Interviewer: The target is a DUF1566 domain-containing protein from Rhodanobacteraceae, possibly one domain of it.

Target sequence: MSLLQNLTFIKIGATGEALPIEATEWDAVHVPELGLMYSADNVGGKRLDEEDADAACSALTLGGFTDWAQPSHRFELEAILDLSKYGPAIDERFFRNVKNDWYRTKHAITGSSGYVWFVRFSDGSVNGNYRNGRCWCRAVRSVSPSGQ

Starting binder, a 92-residue minibinder: MSEEKALKKVVFTSKEAKLFVLGTLYEDEDGRRYVYLPLKGLARGPAPDSEYELILDEEGRITRFERISGEAIRSPELIRAIVRKVEELLRE

In silico complex, binder last:
């Protein structure tokens, strides 16, 4: 077995183009190892419940893409945590305005259909909350194998 | 629901088993430790295919390998390899 020690973060511009690390304006962050792209900022500018977060993600155009959604699995948030950092536990060069607070997913907790997993980005903790509980949202999209 | 604190990332791949693992060591409010281990096929979509919990004793040894969801690992050899690798990474 081999060890993948670091993820690659690529800033994505308004037309879907890869940008250099020093870019000061970007729409999204591509993580090729995961096949995922993340919104560079929070969705909706406030805490949202599940229905409002779905609507806000569906309305996004970022990087020229329109297939944005809430994280469907807690892995999608846990994967970008950087536990070498605190307040927030993430590389802030790539992810803007990360709150030291809970971020929602649609990942249902096994045996508890009204509850979903939340991830706290101050320290990487996890907990469950109701679907209608309000918290922060970061949008994700799947990147095709061809990089599109 | 109790809060579970992230202590350490547990990340590895196995090209032989075609797996990508990006797991986390957690500690619950009772001080019990476990590794949450989502297993993702390398040639599969972005979501994990299955989820496991590896329960640790007070000495940091894995005593249970429990499936939360998804496909069961059918190979005892793969299970042992995963357990050994996780224990190695936790000692770092």
């Amino acid at each position: 077995m081999s060890l993948l020690q670091n993820l690659t973060f690529i800033k994505i511009g308004a037309t879907g183009e890869a940008l250099p690390i020093e870019a000061t304006e970007w729409d999204a962050v591509h993580v090729p190892e995961l096949g995922l792209m993340y919104s560079a900022d929070n969705v909706g500018g406030k805490r949202l419940d599940e229905e409002d977060a779905d609507a806000a993600c569906s309305a996004l155009t970022l990087g020229g893409f329109t297939d944005w959604a809430q994280p469907s699995h807690r892995f999608e948030l846990e994967a970008i945590l950087d536990l070498s950092k605190y307040g927030p536990a993430i590389d802030e060069r790539f992810f803007r305005n990360v709150k030291n607070d809970w971020y929602r997913t649609k990942h249902a907790i096994t045996g508890s259909s009204g509850y979903v997993w939340f991830v706290r980005f101050s320290d990487g903790s996890v907990n469950g909350n109701y679907r209608n509980g309000r918290c922060w949202c970061r949008a994700v999209r799947s990147v095709s194998p061809s990089g599109q | 629901m109790s809060e579970e604190k992230a202590l350490k990332k547990v990340v590895f791949t196995s090209k032989e088993a075609k797996l990508f693992v990006l797991g986390t060591l957690y500690e619950d409010e009772d001080g019990r430790r476990y590794v949450y281990l989502p297993l993702k096929g390398l040639a599969r979509g972005p979501a994990p295919d299955s989820e496991y919990e590896l329960i640790l004793d007070e000495e940091g040894r894995i005593t249970r390998f429990e499936r939360i969801s998804g496909e069961a690992i059918r190979s005892p050899e793969l299970i042992r390899a995963i357990v050994r690798k996780v224990e190695e990474l936790l000692r770092e």

Designer: Every structure and every effect on binding discussed here comes from a prediction model's assessment of the interface; nothing was measured in the laboratory.

Interviewer: Start with P48A in the binder. Is it predicted to improve binding to the target?

Designer: No, it's predicted to be roughly neutral, so the starting design stays the reference. P48 lies in a loop, against H73 and F75 of the target, and A48 still rests on both. The binder's L22 loses its contact with target A79, at little apparent cost. Presumably alanine keeps enough nonpolar surface for this spot.

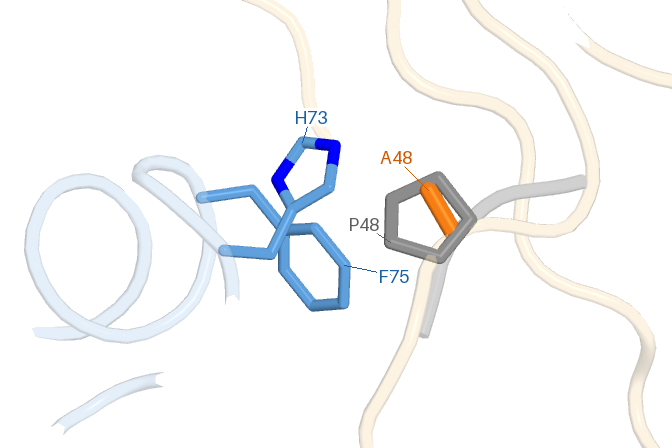
Close-up of P48A, with the old side chain in gray, the new one in orange and target residues H73 and F75 in blue. Throughout, dashed lines are the polar contacts of just the one model drawn; a bond that most other predictions lack is treated as absent in the text.

Interviewer: The next mutant is F20Q+D49P. Is it something I'd regret ordering, going by predicted binding?

Designer: No, binding is predicted to improve, and both replacements enter the reference. F20, on the second strand, sits against target L4 and L34; Q20 instead uses its side chain to hydrogen-bond the backbone of E33. D49, in a loop, has no steady target contact, whereas P49 covers H73 and F75, taking over from its neighbor P48. The binder's K9 also gains hydrogen bonds to the backbone of A79 and L81. A likely reason is that polar and nonpolar groups now meet better-matched partners, but the two replacements can't be credited separately.

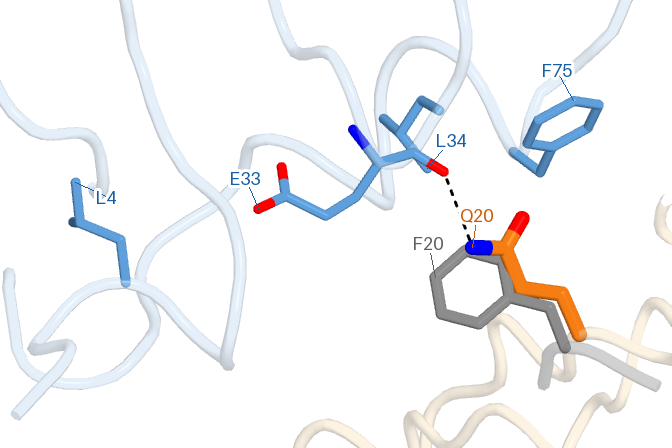
Close-up of F20Q, with target residues L4, E33, L34 and F75.

Interviewer: Now M1Q+E4Q+K9F. For my report I need a short answer: what is the expected effect on binding?

Designer: Expected to diminish it greatly, so the reference stands. In the reference, M1 lies on target G128, E4 pairs backbone to backbone with V126, and K9 reaches the backbone of E78, A79 and L81 while its chain covers L83. The mutant has no reliably predicted pose, so its new contacts can't be read. One plausible factor is that phenylalanine can't replace the hydrogen bonds of K9's side chain, though three replacements came together and none can be singled out.

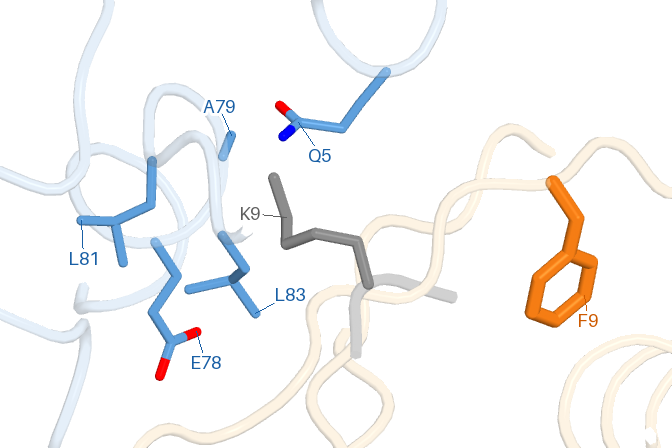
Close-up of K9F laid onto the earlier design's pose, with target residues Q5, E78, A79, L81 and L83.

Interviewer: True or false: compared with the reference, K8R changes predicted binding very little.

Designer: False; binding is predicted to deteriorate, and K8 is kept. It sits on the first strand, and both lysine and arginine only graze target L83. The one recorded loss is elsewhere: Q20 no longer hydrogen-bonds the backbone of E33. That may contribute, but the contacts at position 8 don't explain the drop, since the positive charge is unchanged.

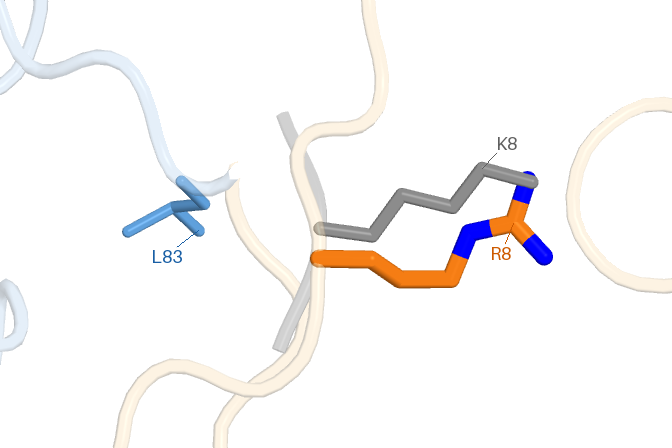
Close-up of K8R, with target residue L83.

Interviewer: E4Q now stands alone. True or false: relative to the reference, it would favor predicted binding.

Designer: True, and by a large predicted margin; Q4 joins the reference. The contacts look identical before and after: the residue, on the first strand, pairs backbone to backbone with target V126 and packs against it. What changes is charge. E4 has no salt bridge to lose, so shedding an unpaired negative charge may be the benefit, although the contacts don't prove it. The result also suggests that E4Q was not, by itself, what spoiled the earlier triple mutant.

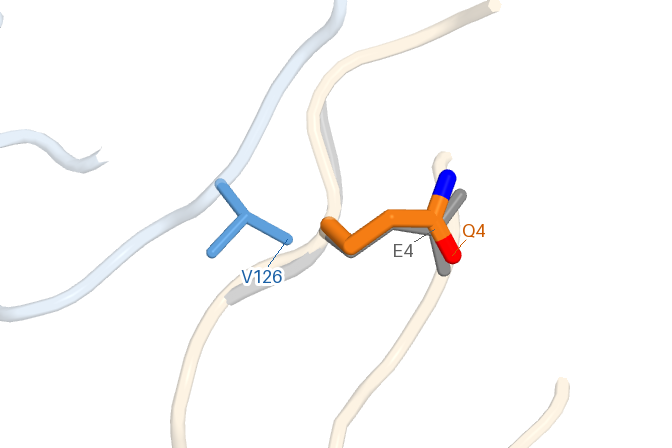
Close-up of E4Q, with target residue V126.

Interviewer: Relative to the reference, is the K40N variant predicted to be a tighter or a looser binder?

Designer: Neither; predicted affinity matches the reference, which keeps K40. This third-strand residue lies at the fringe of the interface, where lysine and asparagine alike make only marginal contact with target F75. With so little contact to begin with, a shorter, uncharged side chain probably has little to disturb.

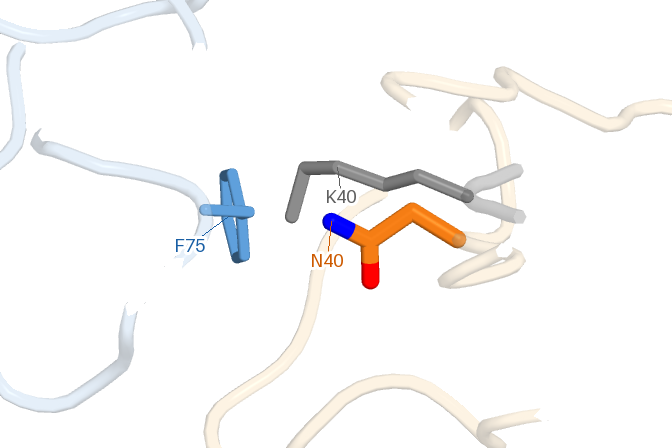
Close-up of K40N, with target residue F75.

Interviewer: What about V83I, on the binder's helix? Is it predicted to improve binding?

Designer: Yes, it's predicted to improve, and I83 enters the reference. Neither valine nor isoleucine has a steady contact with the target, and the binder's F12 even loses its packing on target L3. The interface contacts therefore don't explain the gain. The larger nonpolar side chain might steady the binder itself, but that is only a guess.

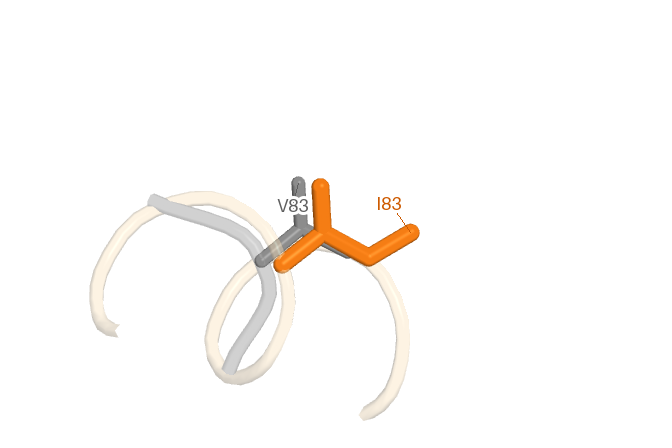
Close-up of V83I, where no target residue is close enough to be drawn.

Interviewer: Is I68Q+A81F something I'd regret ordering, on predicted binding?

Designer: Probably; binding is predicted to get far worse, so the reference is unchanged. I68, on the fifth strand, packs on target T110, and Q68 loses that contact. On the helix, A81 just reaches target M1, while F81 has no steady contact. Elsewhere, K9 loses its hydrogen bonds to the backbone of A79 and L81, and F12 comes off M1; E51 gains a hydrogen bond to H73. Swapping a greasy side chain for a polar one at 68 may hurt, but this pair can't separate it from the added bulk at 81.

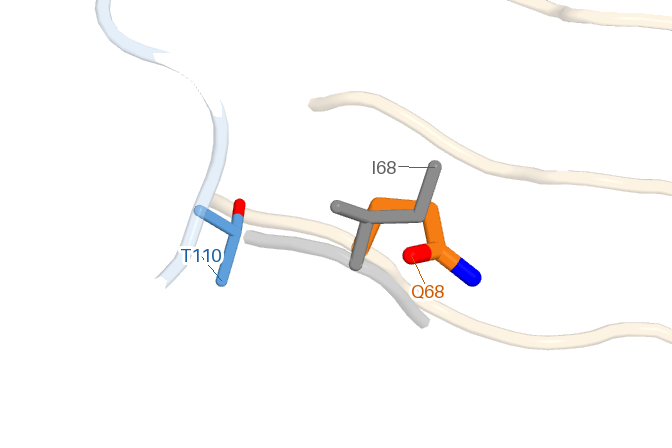
Close-up of I68Q, with target residue T110.

Interviewer: A short answer for the report, please: what is the expected effect of V11F on binding?

Designer: Expected to have essentially no effect, so V11 remains. On the first strand, V11 lightly touches target L3 and L4. F11 packs more fully, on L4 and A79, but the binder's E51 loses its packing on H73. The larger aromatic surface suits this nonpolar patch, and the loss at E51 may offset the gain.

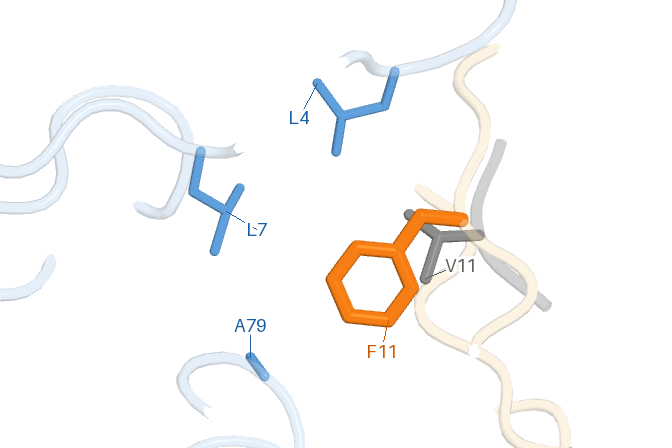
Close-up of V11F, with target residues L4, L7 and A79.

Interviewer: True or false: T24L changes predicted binding to the target very little.

Designer: False; binding is predicted to deteriorate badly, and T24 stays. T24, on the second strand, only brushes target L83. L24 packs on E78 instead, as does the neighboring L22, which leaves L34. T13 loses its backbone pairing with S2, and Y26 its hydrogen bond to R74. Pressing a nonpolar side chain against an acidic residue is a likely part of the problem.

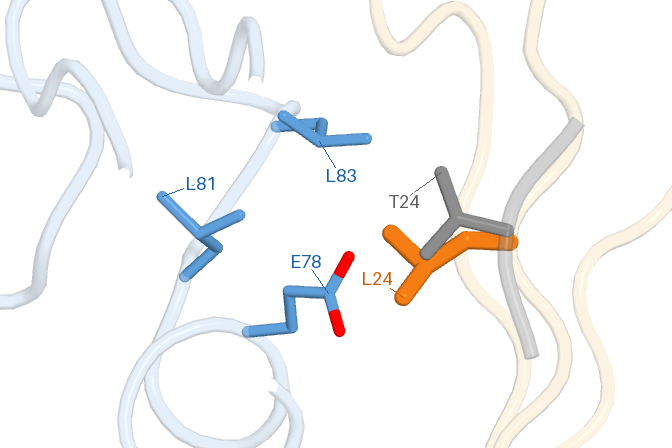
Close-up of T24L, with target residues E78, L81 and L83.

Interviewer: True or false: relative to the reference, Y36E+I68Q would favor predicted binding.

Designer: False; it's predicted to disfavor binding strongly, and the reference holds. Y36, on the third strand, lies across target R74 and E78, while I68 packs on T110. No trustworthy pose emerges for the mutant, so its contacts can't be compared. Glutamate gives up the broad aromatic surface of Y36, which may matter. I68Q has now appeared in two poor combinations, yet neither isolates it.

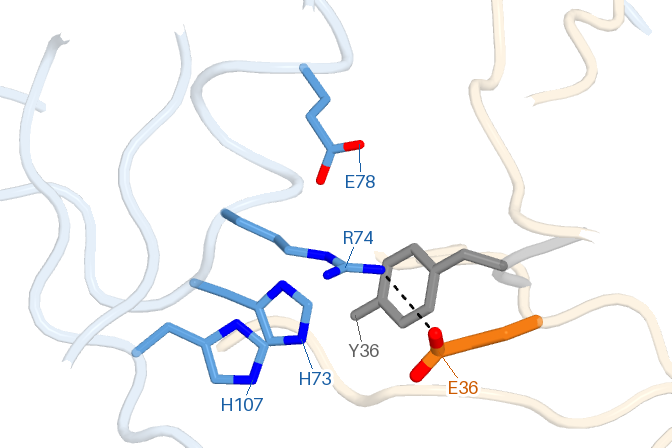
Close-up of Y36E, with target residues H73, R74, E78 and H107.

Interviewer: Is the K8A+V11L+A81W variant predicted to be a tighter or a looser binder than the reference?

Designer: Neither; predicted affinity is about the same, and none of the three is kept. A8 grazes target L83 just as K8 does. L11 packs on Q5 and L7 rather than touching L3 and L4, and W81 has no steady contact where A81 just met M1. K9 gains packing on A79 and P38 on H73, but F12 leaves M1, T13 loses its pairing with S2, and L22 leaves L34. Gains and losses may cancel, though the individual effects stay hidden.

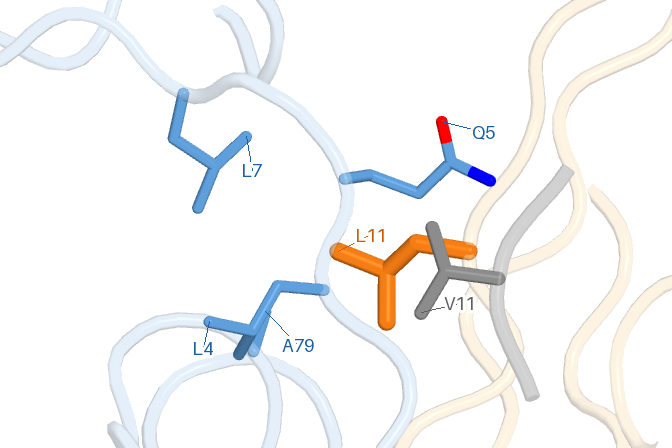
Close-up of V11L, with target residues L4, Q5, L7 and A79.

Interviewer: On the helix, does K85M+L89E improve predicted binding?

Designer: No, it's predicted to make binding far worse, so both original residues stay. K85 packs on target M1, and L89 lightly touches L3. The mutant's pose is too uncertain to show what replaces those contacts. A charged glutamate is a poor match for nonpolar L3, which may contribute, but the pair doesn't reveal each replacement's share.

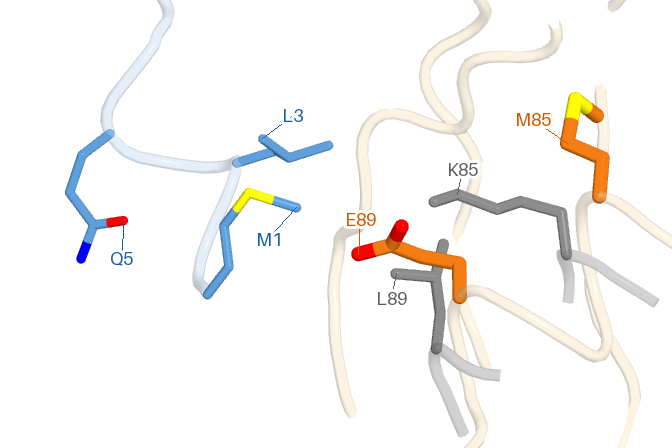
Close-up of K85M and L89E, with target residues M1, L3 and Q5.

Interviewer: Would I regret ordering E51R, judging by predicted binding?

Designer: Probably; binding is predicted to get far worse, and E51 is retained. On the fourth strand, E51 packs on target H73 and hydrogen-bonds H107. The arginine mutant yields no dependable pose. Reversing the charge beside two histidines, which can themselves carry positive charge, is a reasonable suspect.

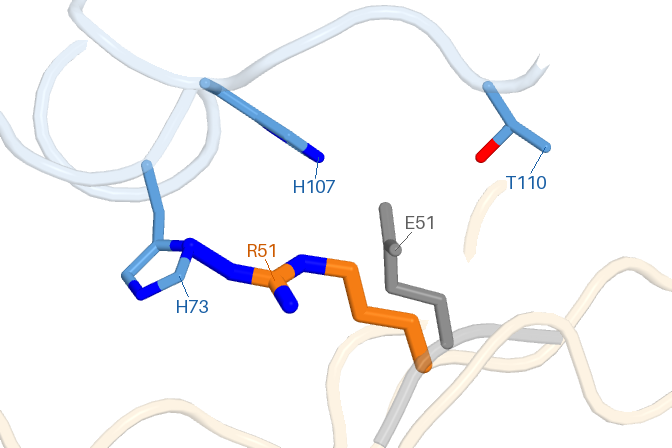
Close-up of E51R, with target residues H73, H107 and T110.

Interviewer: For the report, again briefly: what is the expected effect of F12I on binding?

Designer: Expected to diminish it, so F12 stays. This first-strand phenylalanine packs on target M1; I12 has no steady contact. V11 gains packing on Q5, but K9 loses its hydrogen bond to the backbone of A79, T13 its pairing with S2, and K85 its packing on M1. The smaller side chain, without an aromatic ring, probably covers M1 too poorly.

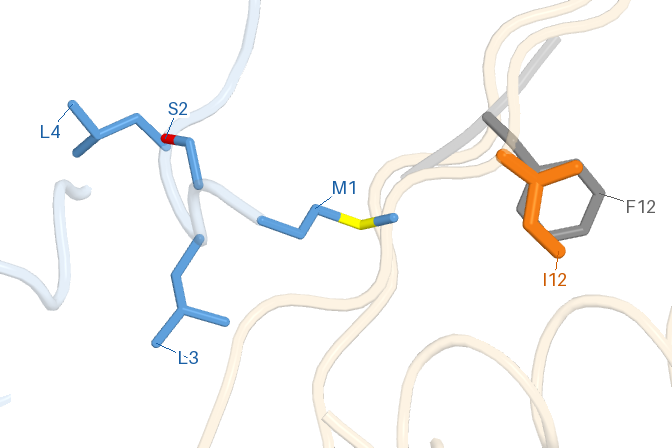
Close-up of F12I, with target residues M1, S2, L3 and L4.

Interviewer: True or false: V11F+Y26R+G41N changes predicted binding very little compared with the reference.

Designer: False; binding is predicted to improve, and all three replacements join the reference. F11 packs on target L4, L7 and A79 and pairs backbone to backbone with L4. On the second strand, Y26 hydrogen-bonds R74 and E78; R26 instead forms a salt bridge with E78 and hydrogen-bonds the backbone of G124, still packing on V126. Its charge does sit near that of R74. N41, like G41, has no steady contact. The new salt bridge may help, and V11F alone was predicted neutral, but the combination doesn't isolate a cause.

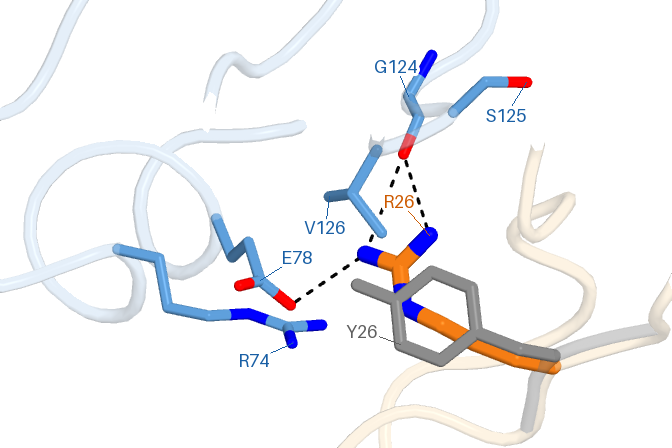
Close-up of Y26R, with target residues R74, E78, G124, S125 and V126.

Interviewer: So which design is the overall best?

Designer: That last mutant, predicted to bind far better than the starting design. It carries E4Q, V11F, F20Q, Y26R, G41N, D49P and V83I.

Final binder sequence: MSEQKALKKVFFTSKEAKLQVLGTLREDEDGRRYVYLPLKNLARGPAPPSEYELILDEEGRITRFERISGEAIRSPELIRAIIRKVEELLRE

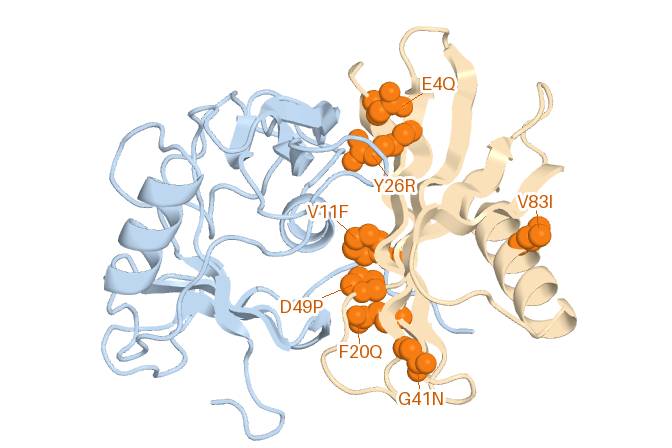
The whole final complex, with the target in pale blue, the binder in pale orange and the side chains that differ from the start as orange spheres.

Interviewer: What, then, does this target want from a binder?

Designer: The predictions favor a first strand that pairs with the target's backbone, through Q4 to V126, F11 to L4 and T13 to S2. Position 4 favors neutral glutamine over glutamate. Position 11 accepts valine or larger nonpolar side chains, while position 12 favors phenylalanine over isoleucine, to cover M1.

Near target E78, the predictions favor keeping K9, whose side chain holds the backbone of A79 and L81, and they accept R26 as a salt-bridge partner. E3 makes a similar bridge to R120. Position 20 does well with glutamine reaching the backbone of E33, and position 49 with proline against H73 and F75, though those two arrived together.

What to avoid is clearest where one replacement was tried alone: leucine at 24, arginine at 51 and, less severely, arginine at 8. Keeping Y36, I68, K85 and L89 is prudent, but the evidence there comes only from combinations. Positions 40 and 48 look forgiving. And I83 is a reminder that a residue without steady target contact can still matter to predicted binding.